Engineer: The target is 8-oxo-dGTP diphosphatase from Peptoniphilaceae: MSEMRRIYDENFNYQGYMKERSQPLAPEEYYVVAGVMVVSRGKLLITKRAAGKTFEHQWEFTMGSVVGEETPLEGALRELSEEVGISVTKNDVDLLGTLKEEQKHSKIFLLVKDVDKITMQASEVEDYRFVGKEELENMLARGEFAPPMAARIKTYLPKIGDKLSD

The starting binder is a nanobody: QVQLQESGGGLVQPGGSLRLSCAASGFTINDYIMYWVRQAPEKGLEWVSTIGEGTDRGYYKDSVKGRFTVSRDNAKNTLYLQMNSLKPEDAAQYYCATFDIGPDTIIFYRGQGTQVTVSS

Here is the predicted structure of the unmutated complex.
Amino acid sequence: MSEMRRIYDENFNYQGYMKERSQPLAPEEYYVVAGVMVVSRGKLLITKRAAGKTFEHQWEFTMGSVVGEETPLEGALRELSEEVGISVTKNDVDLLGTLKEEQKHSKIFLLVKDVDKITMQASEVEDYRFVGKEELENMLARGEFAPPMAARIKTYLPKIGDKLSD
Amino acid sequence: QVQLQESGGGLVQPGGSLRLSCAASGFTINDYIMYWVRQAPEKGLEWVSTIGEGTDRGYYKDSVKGRFTVSRDNAKNTLYLQMNSLKPEDAAQYYCATFDIGPDTIIFYRGQGTQVTVSS
Repeated sequence: MSEMRRIYDENFNYQGYMKERSQPLAPEEYYVVAGVMVVSRGKLLITKRAAGKTFEHQWEFTMGSVVGEETPLEGALRELSEEVGISVTKNDVDLLGTLKEEQKHSKIFLLVKDVDKITMQASEVEDYRFVGKEELENMLARGEFAPPMAARIKTYLPKIGDKLSD
Repeated sequence: QVQLQESGGGLVQPGGSLRLSCAASGFTINDYIMYWVRQAPEKGLEWVSTIGEGTDRGYYKDSVKGRFTVSRDNAKNTLYLQMNSLKPEDAAQYYCATFDIGPDTIIFYRGQGTQVTVSS
């Protein structure tokens, strides 16, 4: 089944059509990615990218393309369920913000919830950790995160820092 | 305006060395985390090295540790990648890169890249 993505302009206005993931984008065309930063017991859930992926073996938080008829929130929750086995509803998450990036809009949500069990999707995730603020900052400085994920984390660290322990 | 220009690529034999340069303008290179990334044909971007803001300490992908060294010359506003003991697996287009992080934007800056070819 083809994965179709809604196309937006740079101001996040839907243009009324979709493209397949494989189709090239014109310079003014944007698609949407969505993800969830999960804070459990004062620690951020991070996952290690599996072998064979872009930026393999580097760390990130759960994020992926918004496809089909799903909203960005629905896409973010679907990715969270698929990659790490966390199933929650729209009432459990808050929007942290929206970022304009190169030909994409990134919608990033926050889940503050104690999580006891992780079920990894082995094709996407090879490891996971819960890290506090100090270790997160050290990992960022050491280049352990996929570079675009490092940028997104640095953007929202001021907003989530008071929810993270040392 | 931010610009990055890579140079110093070329053809070398296995075991050879190259020094890549990345001339930066429009910003002070020492104030940013700088990356070296590479892309082989039909592959995604691969992280190679990071050098932190205000420091000379480099971090490296495991497969290049001990062979590659990242550094910067603040007086020339230039980033370097010294590549020794080159292997066929190192052949790629090499880019220096950084992110400009605004309150609601992230802009990825990289140059046109410089080609490294390793063949006998």

How does it sit, numbering each chain sequentially?

Analyst: Every structure here is modelled, and every statement about binding is a prediction from those models, with nothing measured. The binder's CDR3 lies along a target strand, where D104 and I106 form backbone hydrogen bonds with target K100. Binder I106 nestles among target L99, E101, A151 and R152, while binder Y35, F99 and I101 cover the helical stretch from target P147 to T155.

In CDR2, E53 forms a salt bridge with target K154, and Y59 rests against target A141 and R142. The framework's L45 and W47 meet target F55.

Engineer: What does the first step, F99E in CDR3, do?

Analyst: It is predicted to impair binding severely. Phenylalanine covers target P147, P148 and A151, whereas with glutamate the binder has no reliable placement. This nonpolar patch probably cannot accommodate a buried charge. The start remains the parent sequence, the best so far and the basis for the next edit.

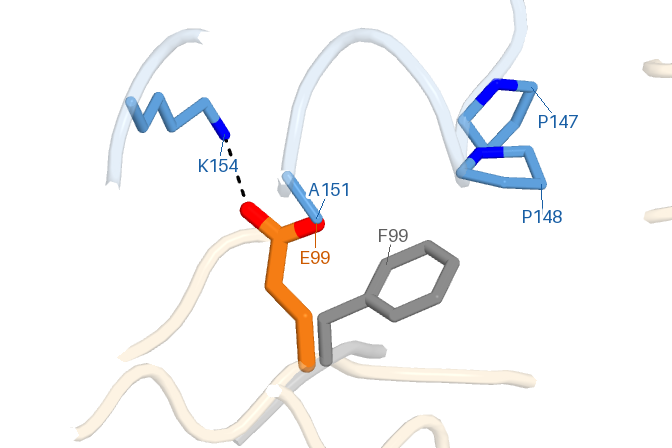
F99E beside target P147, P148, A151 and K154, with the old side chain gray, the new one orange and target residues blue. Here and below, any dashes link polar atoms that lie close in one sampled model; a bond that most other predictions lack is treated as absent in the text.

Engineer: And Y59D in CDR2 together with D104Q in CDR3?

Analyst: The pair is predicted to bind worse and is dropped. Aspartate only grazes target R142, G143 and E144, giving up tyrosine's packing, while Q104 keeps the backbone bond to target K100. Binder R57 gains a salt bridge with target E144 but also approaches the like-charged R142. The loss cannot be assigned to either edit alone.

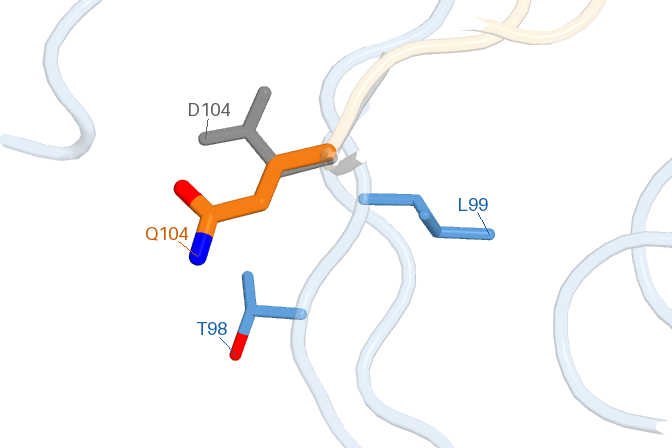
D104Q with target T98 and L99.

Engineer: What about a larger side chain in CDR3, I106F?

Analyst: The modelled interaction gets weaker, so isoleucine stays. The ring keeps the old neighbours and adds target P148, but the residue loses its backbone bond to target K100, which binder T105 now bonds to. The extra bulk may push the backbone out of position.

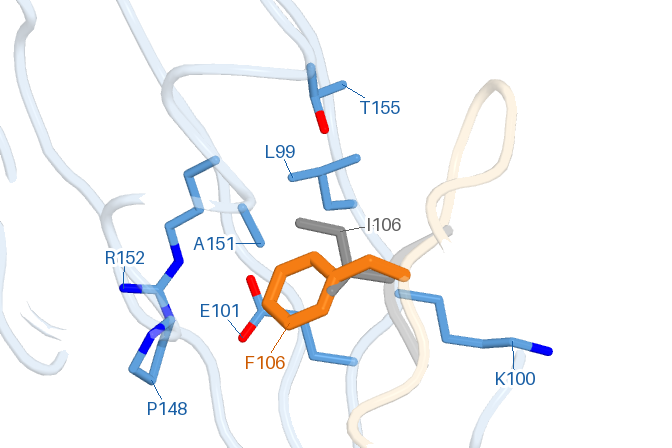
I106F among target L99, K100, E101, P148, A151 and R152.

Engineer: How do E53P in CDR2 and D104T in CDR3 fare together?

Analyst: They are predicted to improve binding, and both enter the parent sequence. The contacts don't explain why. Proline gives up the salt bridge to target K154, threonine retains the backbone bond to target K100, and binder E46 comes near the similarly negative target E56. Neither edit can be credited separately.

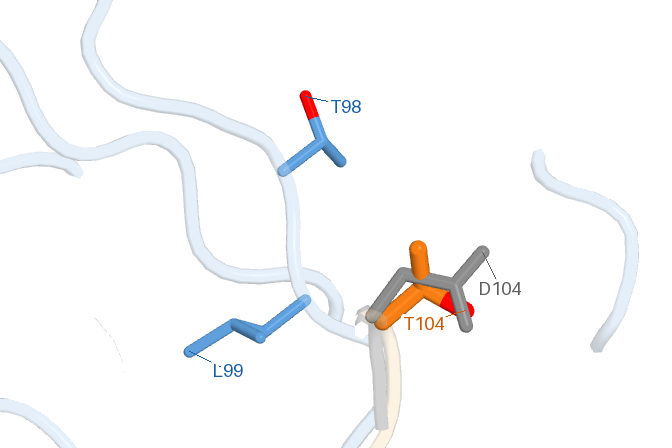
D104T with target T98 and L99.

Engineer: What happens with Y59D on its own?

Analyst: It is predicted to bind far worse and is discarded. Both residues touch target R142, and binder I33 gains contact with target K154, so no lost partner accounts for it. Perhaps a broad aromatic face suits the arginine better than a short carboxylate does.

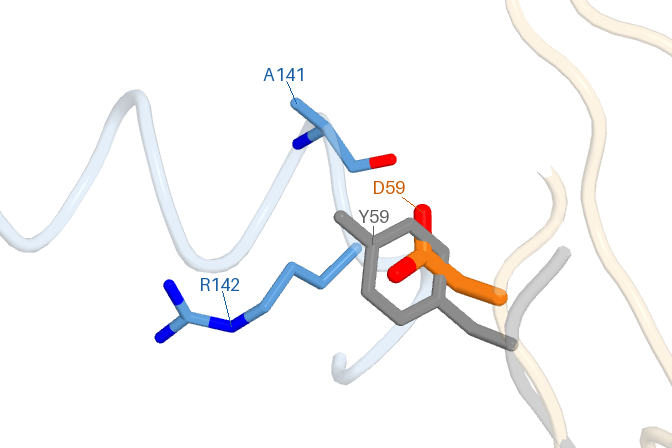
Y59D beside target A141 and R142.

Engineer: And P103E, in CDR3?

Analyst: Predicted binding is essentially unchanged, and proline stays. Either residue merely brushes target L99 and T155, which suggests that this side chain contributes little to the interface.

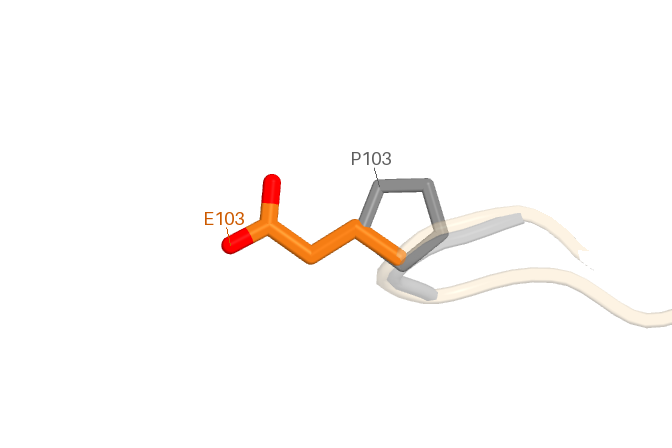
P103E, with no target residue near enough to draw.

Engineer: What does I106V do?

Analyst: It is predicted to impair binding and isn't kept. Valine holds on to target L99 and the K100 backbone bond, but loses target E101, A151 and R152. One carbon shorter, it apparently cannot span the gap from strand to helix.

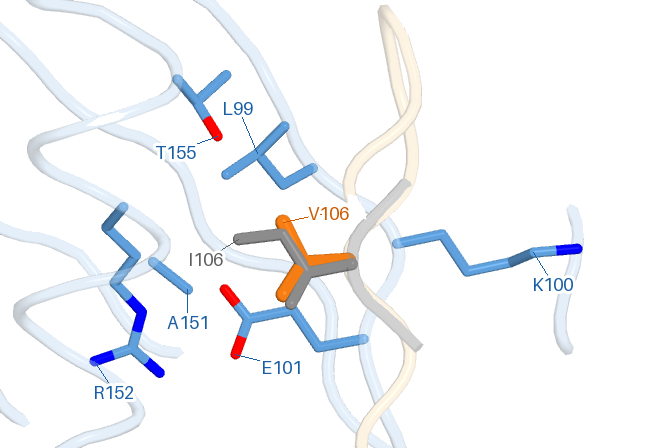
I106V among target L99, K100, E101, A151 and R152.

Engineer: Back in CDR2, what about Y59P?

Analyst: The modelled interaction gets much weaker, so tyrosine remains. Contact shifts from target R142 to G143. Losing the aromatic ring is again a plausible cause, and proline may also distort the binder's backbone.

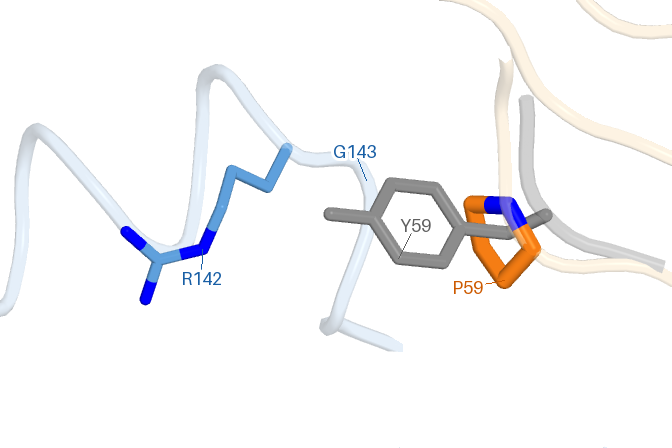
Y59P near target R142 and G143, with the old binder laid onto the new pose.

Engineer: How does G102Q in CDR3 turn out?

Analyst: It is predicted to bind better and joins the parent sequence. Glycine skims target T155, while glutamine has no lasting partner. However, binder F108 now lies against target P148 and A151. The benefit may be indirect, with the loop settling differently once a flexible glycine is replaced.

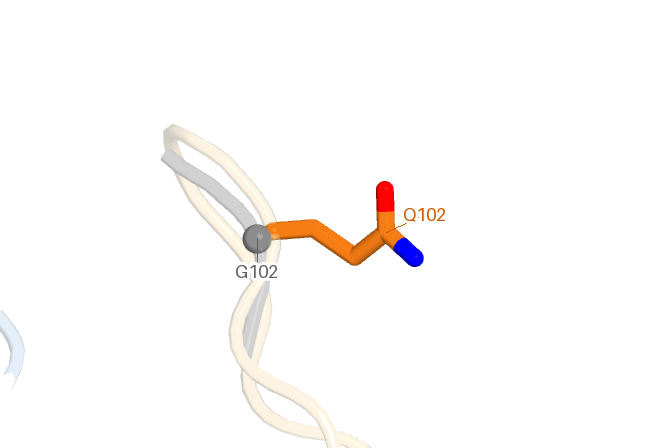
G102Q, with no target residue within drawing distance.

Engineer: Suppose Y59W and I106V come together?

Analyst: That design is predicted to bind far worse, and neither edit is carried forward. Tryptophan preserves contact with target R142. Valine loses target E101 and R152, and binder I101 comes away from target A151. This step cannot separate the two edits.

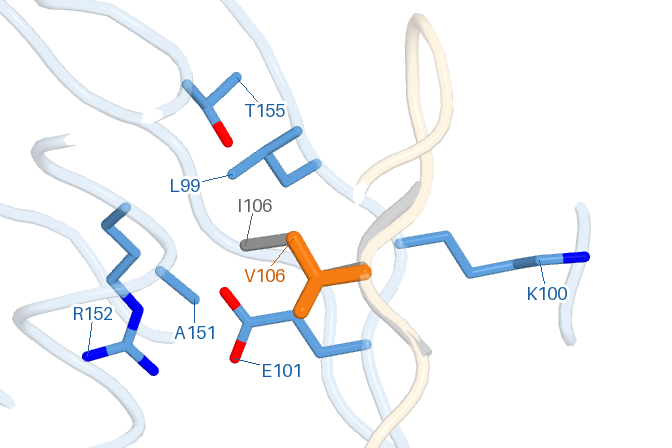
I106V, from the paired edit, with target L99, E101, A151 and R152.

Engineer: And I106V alone on this parent sequence?

Analyst: It is predicted to impair binding sharply and is dropped again. Valine keeps the backbone bond, but its packing shrinks to target L99. Binder F99 also shifts, and binder F108 leaves target P147. Since valine alone suffices for a large loss, the effect of Y59W remains unresolved.

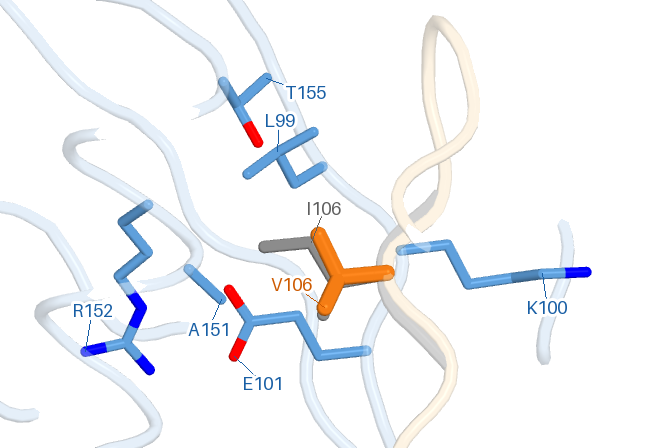
I106V with target L99, K100, E101, A151 and R152.

Engineer: Further along CDR3, what does F108V do?

Analyst: The modelled interaction gets far weaker, and phenylalanine stays. Its ring covers target P147, P148 and A151, while valine only just reaches target E102. A new salt bridge from binder R110 to that glutamate apparently cannot replace the nonpolar packing.

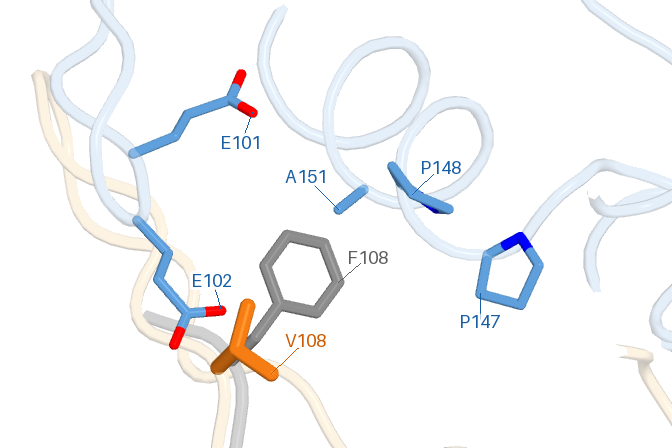
F108V near target E102, P147, P148 and A151.

Engineer: What about P103Y with F108I, in the same loop?

Analyst: Together they are predicted to impair binding, so the parent sequence stands. Position 103 trades a glancing contact with target L99 for one with T155, which binder I101 loses. Isoleucine at 108, like valine, misses the target's proline patch. That suggests hydrophobicity without reach is insufficient, though F108I isn't isolated here.

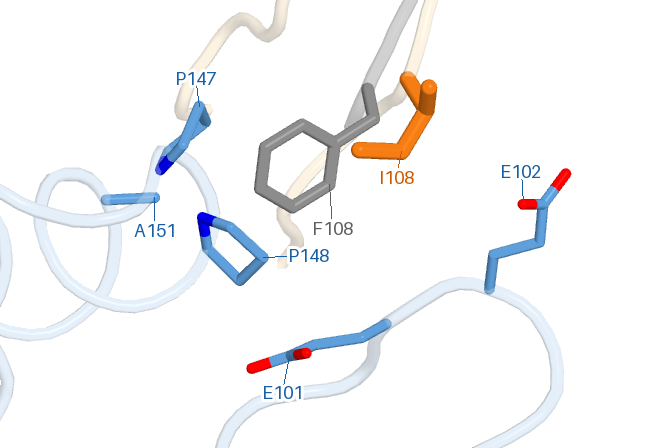
F108I near target E102, P147, P148 and A151.

Engineer: And a positive charge, I106K?

Analyst: The design is predicted to bind much worse and is set aside. Isoleucine's fit between strand and helix gives way to no dependable bound arrangement. Despite target E101 nearby, lysine probably pays for burying its charge, and target R152 may repel it.

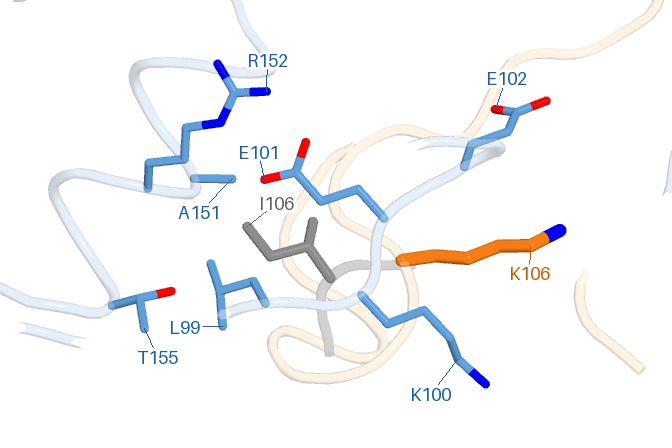
I106K among target L99, E101, A151 and R152.

Engineer: How does Y59E compare with the parent sequence?

Analyst: It is predicted to impair binding greatly, so tyrosine is retained. Glutamate still meets target R142, but binder F108 loses target P148 and A151. As with aspartate, an opposite charge seems a poor substitute for the ring.

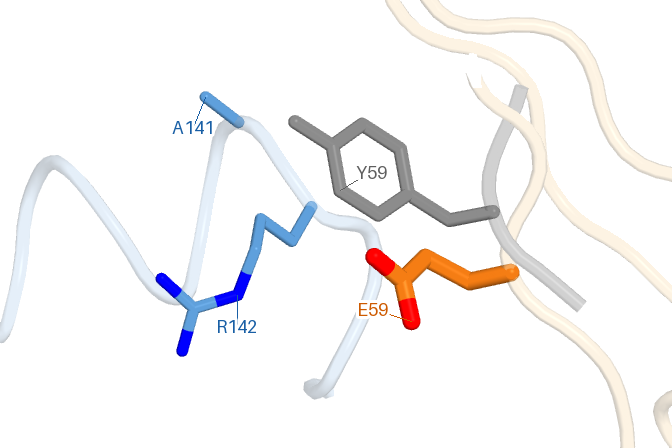
Y59E beside target A141 and R142.

Engineer: What does I33Q do, over in CDR1?

Analyst: The modelled interaction gets stronger, and the edit enters the parent sequence. Isoleucine hardly reaches target L140 and A141, whereas glutamine hydrogen-bonds to their backbones and to target K154. Its amide likely satisfies polar groups that a hydrocarbon cannot. Binder W47, Y59 and F99 also gain packing, although F108 leaves target P148 and A151.

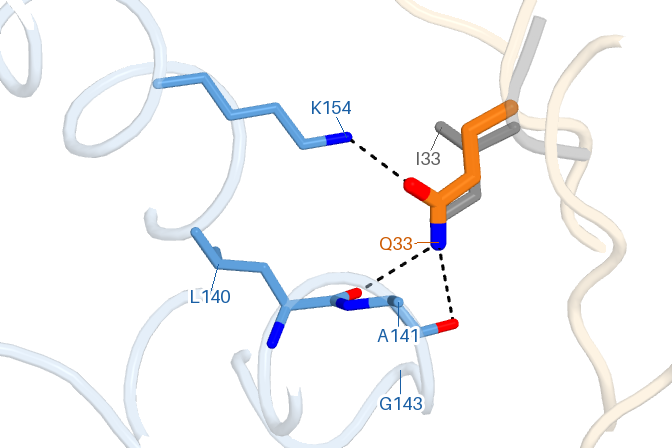
I33Q with target L140, A141, G143 and K154.

Engineer: And I101V in CDR3?

Analyst: Predicted binding stays about level, and isoleucine is kept. Valine retains target A151 and T155 but loses K154, and binder F99 loses target P147. Shortening seems better tolerated here than at 106.

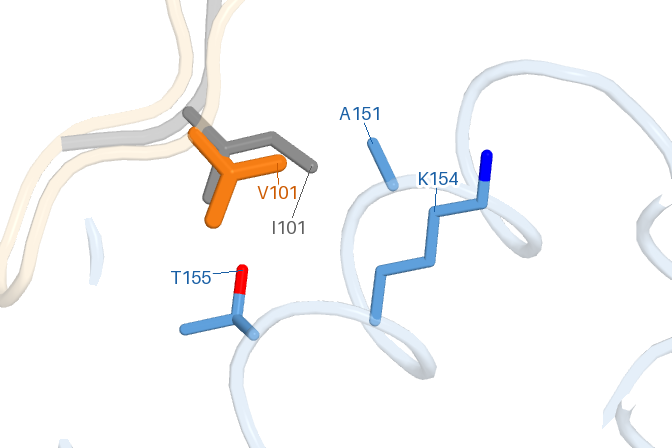
I101V beside target A151, K154 and T155.

Engineer: Which design ranks highest overall?

Analyst: The one carrying I33Q, E53P, G102Q and D104T, which has a confidently modelled interface and is predicted to bind far better than the start: QVQLQESGGGLVQPGGSLRLSCAASGFTINDYQMYWVRQAPEKGLEWVSTIGPGTDRGYYKDSVKGRFTVSRDNAKNTLYLQMNSLKPEDAAQYYCATFDIQPTTIIFYRGQGTQVTVSS

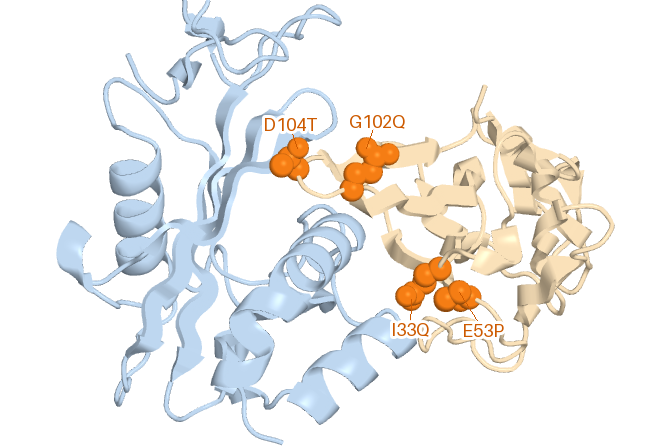
The final complex, with the target pale blue, the binder pale orange and side chains that differ from the start as orange spheres.

Engineer: So what does this target want from a binder?

Analyst: The predictions favor a CDR3 that pairs its backbone with target K100 through positions 104 and 106, and fits nonpolar side chains against the neighbouring helix. That means isoleucine at 106, phenylalanine at 99, and isoleucine or valine at 101. Phenylalanine is also preferred at 108, though its packing does not persist in the final model.

Beyond CDR3, they favor tyrosine at 59 against target R142, and glutamine at 33 to bond with the target's backbone and K154. Glutamine at 102 seems to help indirectly, while P53 and T104 are supported only as a pair.

They argue against charge at binder 99 or 106, a smaller or bulkier residue at 106, a small aliphatic residue at 108, and acids or proline at 59.